Minibinder design against an archease domain-containing protein

The target was an archease domain-containing protein from the Terrabacteria group.

Target sequence: MVVRPLDHTADVGFALEAQSLEELFQAALKGLLDVMFTAPPQGGRKRRHLRLFAEDLETLLVRFLNELIYLIQTKGFVPGRARIRVEEEEGGYRLTATLFGEPFQERFGFQGEVKSATFHGLSVRKEDGRWKAQVILDV

Starting binder sequence: HPPSSWVAEAVGDDEEILQRLLDDEEIERVYDEAFELAAEAERRGLDAVVVEVPFRDRAGEWRRVAIALERRRQ

All structures and outcomes described here were predicted by computer, and none was measured experimentally.

Round 1 changed binder alanine 59 to glutamine, at a loop position with no steady target contact. The replacement appeared to have no effect on predicted binding, and the starting design remained the reference, the best design so far and the basis for the next round. Gln59 did not engage the target either, which probably explained the tie.

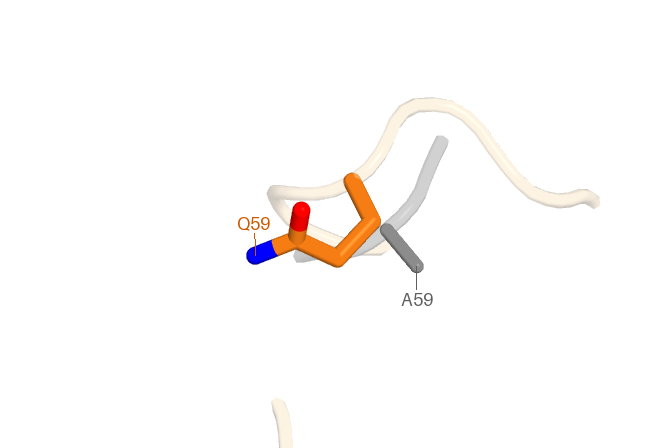
Alanine 59 to glutamine, with the old side chain gray and the new one orange; target residues, otherwise blue, were too distant to draw. Only one of the repeated predictions is pictured each time, with dashes for its possible hydrogen bonds; the text counts only contacts that most of the models share.

Round 2 changed phenylalanine 35 to serine and glutamate 36 to lysine in the binder's second helix. Phe35 had rested on target His49, Leu50 and Arg51, and Glu36 had formed a salt bridge with that arginine. In silico, affinity declined relative to the reference. Ser35 only grazed target Arg51, and Lys36 found no partner. Lost packing, the reversed charge or both could have been responsible.

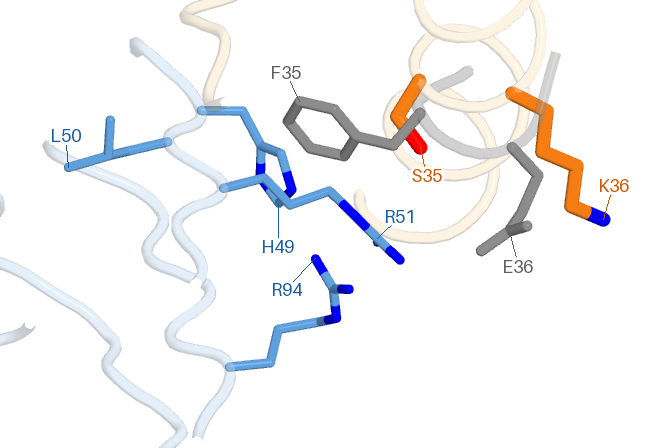
Phenylalanine 35 to serine and glutamate 36 to lysine, with target His49, Leu50 and Arg51.

Round 3 changed binder serine 5 to tyrosine and isoleucine 27 to serine. Ser5, in the first strand, had brushed target Arg51, Leu52 and Glu67, while Ile27, in the second helix, had lightly touched target Arg47 and His49. The variant was predicted to perform worse than the reference. Tyr5 lay against target Leu52 and hydrogen-bonded to target Glu67, but Ser27 no longer reached target His49, and binder Glu70 lost its salt bridge to target Lys75. Neither replacement could be blamed alone.

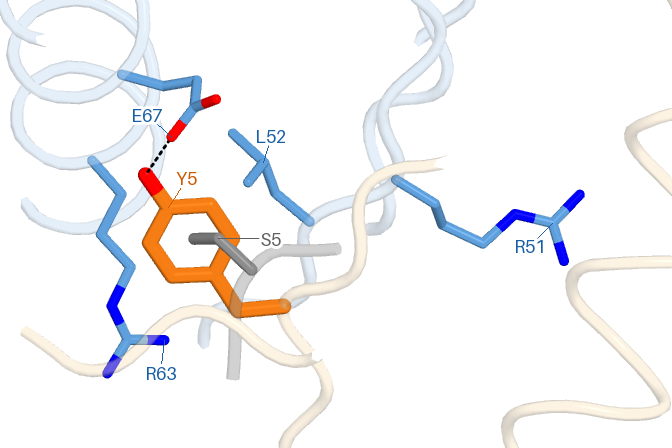
Serine 5 to tyrosine, with target Arg51, Leu52, Arg63 and Glu67.

Round 4 changed glutamate 15 to lysine in the binder's first helix, where Glu15 had formed a salt bridge with target Arg47. In a word, the prediction was worse. Lys15 made no lasting contact, and binder Gln19 also left the arginine, suggesting that a positive charge was repelled there.

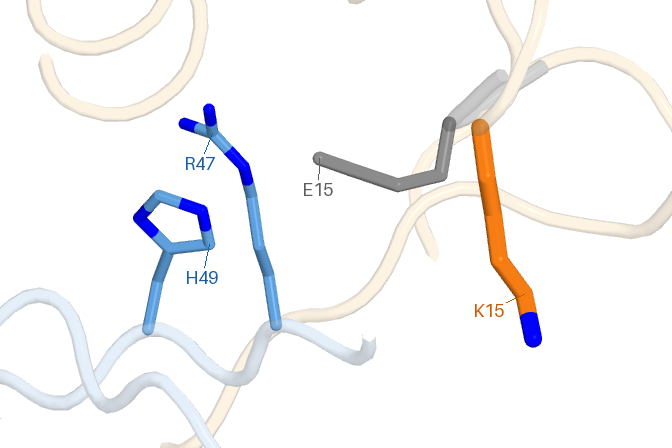
Glutamate 15 to lysine, with target Arg47 and His49.

Round 5 changed binder alanine 8 to glycine and isoleucine 27 to leucine. Ala8 had shared a backbone hydrogen bond with target His49, and Ile27 had skimmed target Arg47 and His49. For this binder, the pair hindered predicted binding. Gly8 kept the bond and Leu27 sat more firmly on both residues, but binder Glu15 lost its salt bridge to target Arg47. Flexible glycine may have loosened the strand, although its effect was not isolated.

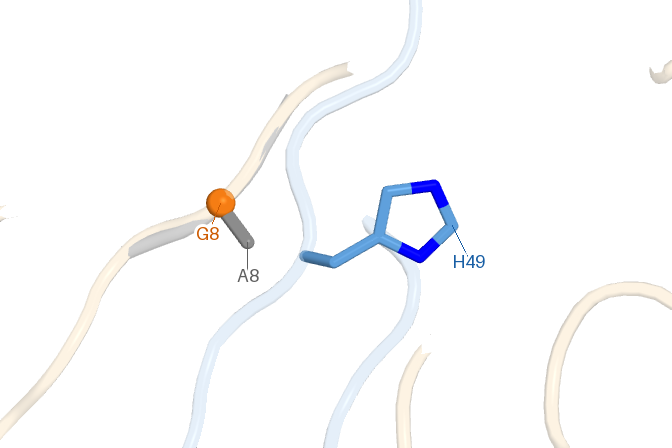
Alanine 8 to glycine, with target His49.

Round 6 changed serine 4 to proline in the binder's first strand, where Ser4 had lightly touched target Arg51, Leu52 and Phe53. Computed affinity decreased from that of the reference. Pro4 kept only a glancing contact with target Phe53, and binder Val7 came away from target Arg48. Proline restricts the backbone and lacks an amide hydrogen, so it probably suited this strand poorly.

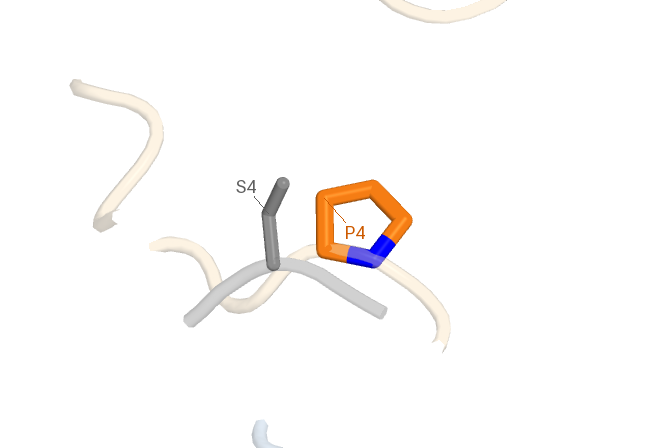
Serine 4 to proline, with no target residue near enough to draw.

Round 7 changed binder histidine 1 to proline and proline 3 to asparagine. His1 had made no steady contact, while Pro3 had leaned on target Phe53 and Arg63. The pair appeared to improve predicted binding, and this design became the reference. Pro1 now covered target Phe53, and Asn3 lay against target Ala54 and Arg63 while hydrogen-bonding to the backbone of target Glu55. Binder Ser4 gained a backbone hydrogen bond with target Phe53, so together the replacements may have extended the strand pairing between the proteins.

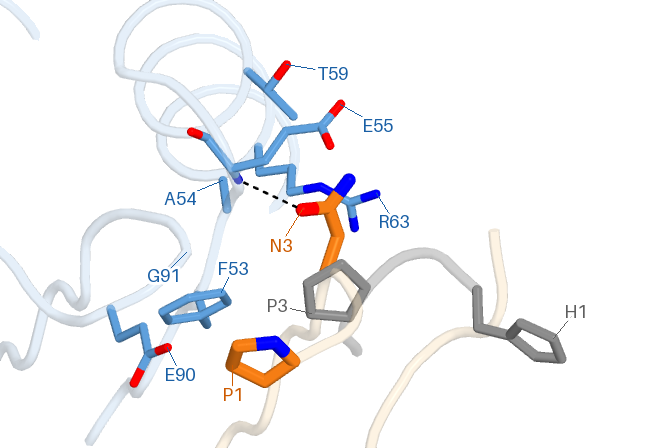
Histidine 1 to proline and proline 3 to asparagine, with target Phe53, Ala54, Glu55 and Arg63.

Round 8 changed tyrosine 31 to phenylalanine and glutamate 33 to arginine in the binder's second helix. Tyr31 had rested on target His49, and Glu33 had no regular target partner. The variant was predicted to perform on par with the reference and was not kept. Phe31 held the same contact, suggesting that the hydroxyl was dispensable, and Arg33 stayed unengaged. Binder Asp32 and Glu36 lost salt bridges to target Arg51 without evident net cost.

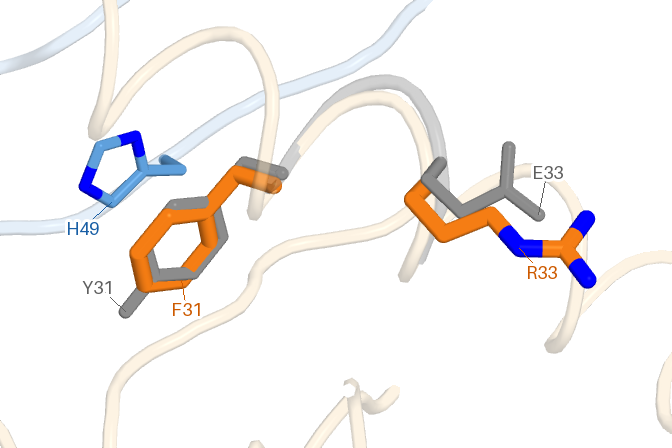
Tyrosine 31 to phenylalanine and glutamate 33 to arginine, with target His49.

Round 9 changed binder glutamate 28 to lysine, at a second-helix position that had formed a salt bridge with target Arg83. The one-word verdict on modelled binding was worse. Lys28 made no steady contact, and binder Asp32 lost its bridge to target Arg85. Binder Asp24 paired with target Arg83 instead, but this apparently could not offset placing a positive charge near the arginines.

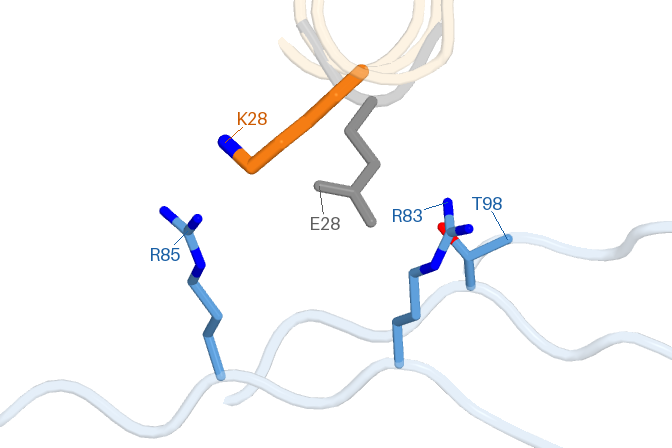
Glutamate 28 to lysine, with target Arg83, Arg85 and Thr98.

Round 10 changed glutamine 74 to serine at the binder's C-terminus, which had lain against target Arg63. For this binder, the replacement was predicted to be binding-neutral, and the reference stood. Ser74 scarcely reached the arginine, so that contact probably contributed little.

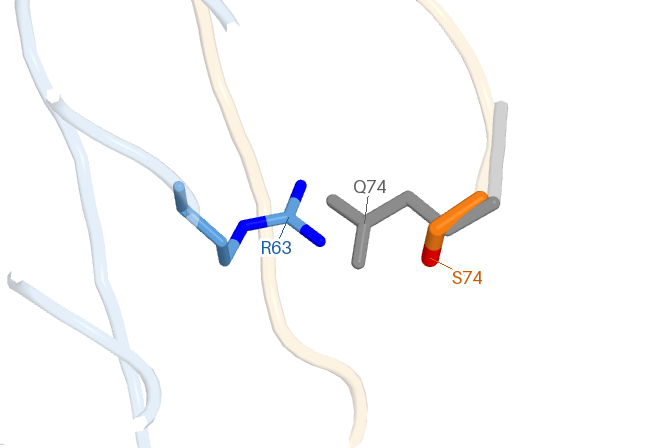
Glutamine 74 to serine, with target Arg63.

Round 11 changed binder alanine 8 to tryptophan and phenylalanine 35 to aspartate. Ala8 had paired with the backbone of target His49, and Phe35 had covered target His49, Leu50 and Arg51. Predicted affinity fell far below that of the reference. The binder could not be placed reliably on the target, leaving no contacts to interpret. Crowding by tryptophan and loss of the Phe35 ring were both plausible causes.

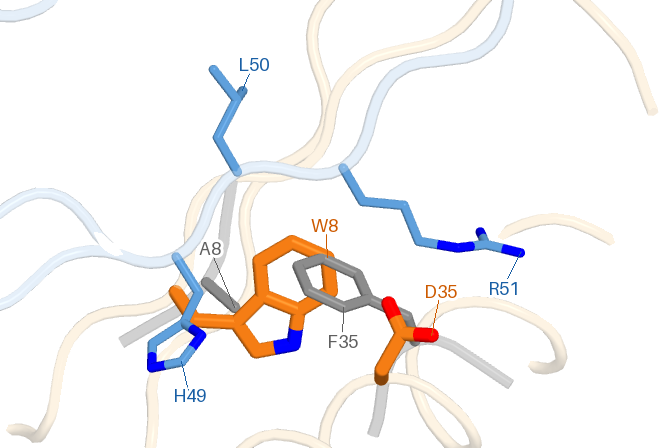
Alanine 8 to tryptophan and phenylalanine 35 to aspartate, with target His49, Leu50 and Arg51.

Round 12 changed binder serine 4 to lysine, where Ser4 now shared a backbone hydrogen bond with target Phe53. The replacement appeared to impair modelled binding. Lys4 lost that bond, and binder Asn3 lost its bond to target Glu55. Like proline, lysine seemed to fit this end of the strand less well than serine.

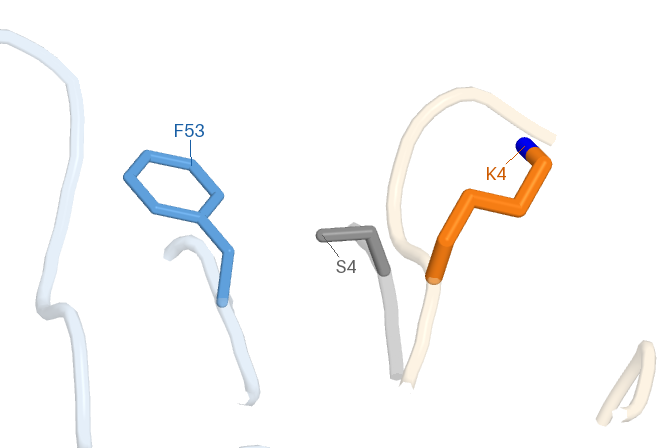
Serine 4 to lysine, with target Phe53.

Round 13 changed binder tyrosine 31 to phenylalanine and phenylalanine 35 to leucine. Both old rings had touched target His49, with Phe35 also spanning target Leu50 and Arg51. In silico, affinity dropped relative to the reference. Phe31 kept its contact, but Leu35 held only target Arg51. Since Phe31 had been tolerated in round 8, the smaller surface of leucine was the likelier cause.

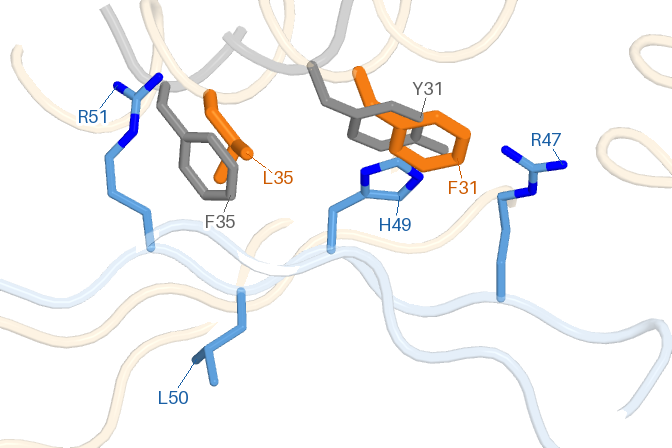
Tyrosine 31 to phenylalanine and phenylalanine 35 to leucine, with target His49, Leu50 and Arg51.

Round 14 changed valine 7 to isoleucine in the binder's first strand, where Val7 had touched target Glu67. The variant was predicted to perform better than the reference and took its place. Ile7 reached Tyr70 and Leu71 on the target's helix, so its extra carbon probably buried more nonpolar surface while its branched shape still suited a strand.

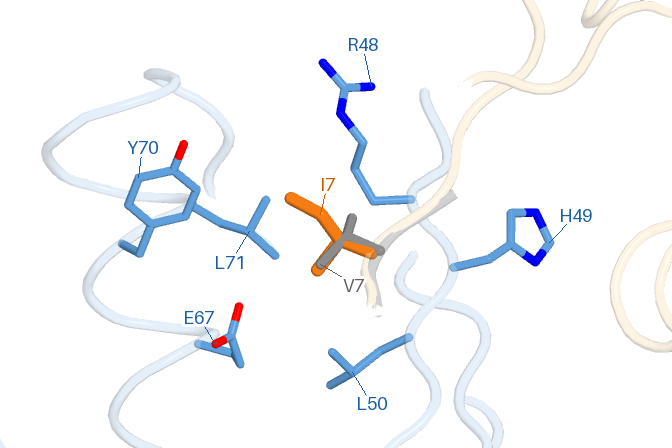
Valine 7 to isoleucine, with target Glu67, Tyr70 and Leu71.

Round 15 changed binder tyrosine 31 to phenylalanine and valine 65 to alanine. Tyr31 had rested on target His49, while Val65, in the third strand, had no steady target contact. In a word, the prediction was better, and both replacements entered the reference. Phe31 kept the same contact and Ala65 made none. Binder Glu15 traded its salt bridge with target Arg47 for a hydrogen bond to that residue's backbone and contact with target Lys46, and binder Gln19 bonded to the backbone of target Arg45. The first helix may have settled differently, but the contacts did not show which replacement mattered.

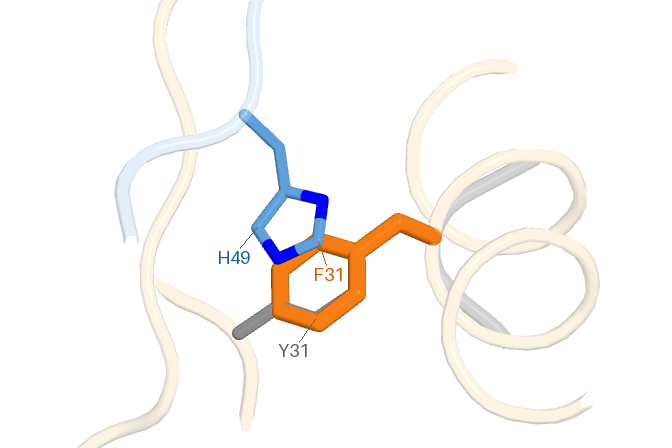
Tyrosine 31 to phenylalanine, with target His49.

Round 16 changed binder phenylalanine 31 to tyrosine and phenylalanine 35 to glutamate. Phe31 had lain on target His49, and Phe35 across target His49, Leu50 and Arg51. For this binder, the pair greatly hindered predicted binding. Tyr31 kept its contact, while Glu35 formed a salt bridge with target Arg51 but left target His49 and Leu50. Charge pairing apparently could not substitute for the ring's broad packing, though the tyrosine may also have contributed.

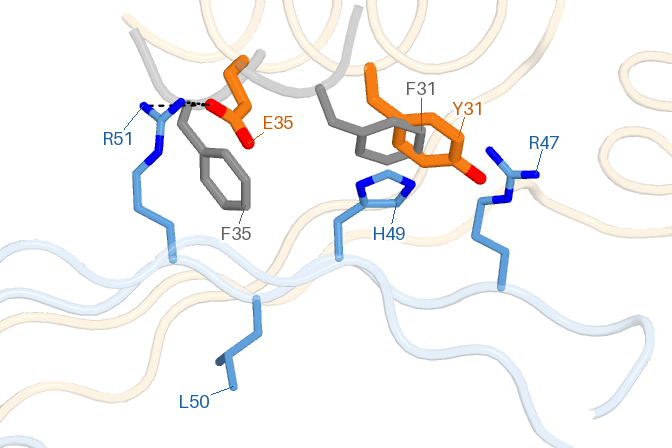
Phenylalanine 31 to tyrosine and phenylalanine 35 to glutamate, with target His49, Leu50 and Arg51.

Round 17 changed binder asparagine 3 to proline and isoleucine 7 to valine. Asn3 had engaged target Ala54, Glu55 and Arg63, and Ile7 had nestled against target Glu67, Tyr70 and Leu71. Computed affinity decreased from that of the reference. Pro3 took over target Phe53 from binder Pro1, binder Ser4 lost its backbone bond, and Val7 touched only target Arg48 and Glu67. The reversals seemed to undo the gains of rounds 7 and 14.

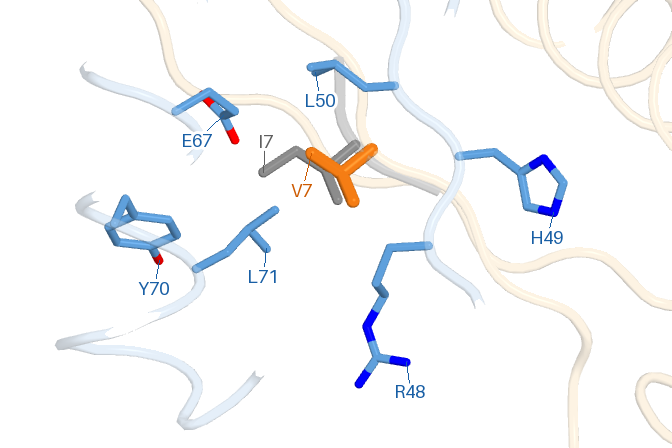
Isoleucine 7 to valine, with target Arg48, Glu67, Tyr70 and Leu71.

The best design came from round 15 and was predicted to bind far better than the start, with a confidently modelled interface. It carried histidine 1 to proline, proline 3 to asparagine, valine 7 to isoleucine, tyrosine 31 to phenylalanine and valine 65 to alanine.

Final binder sequence: PPNSSWIAEAVGDDEEILQRLLDDEEIERVFDEAFELAAEAERRGLDAVVVEVPFRDRAGEWRRAAIALERRRQ

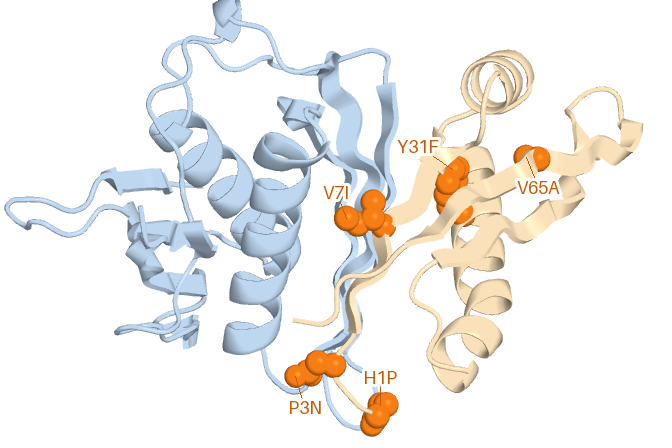
The final complex, with the target pale blue, the binder pale orange and side chains differing from the start as orange spheres.

Overall, the predictions favored a binder strand whose Ser4, Trp6 and Ala8 paired with the backbone of target Phe53, Arg51 and His49, led in by binder Pro1 and Asn3 together. They favored nonpolar isoleucine at binder position 7, against target Tyr70 and Leu71, and aromatic rings at binder positions 31 and 35, over target His49, with binder Phe31 bringing a gain only alongside Ala65. They also favored acidic side chains at binder positions 15 and 28, facing target Arg47 and Arg83. They disfavored lysine at either of those positions, proline or lysine at binder position 4, and every variant that gave up binder Ala8 or Phe35, although neither was replaced alone.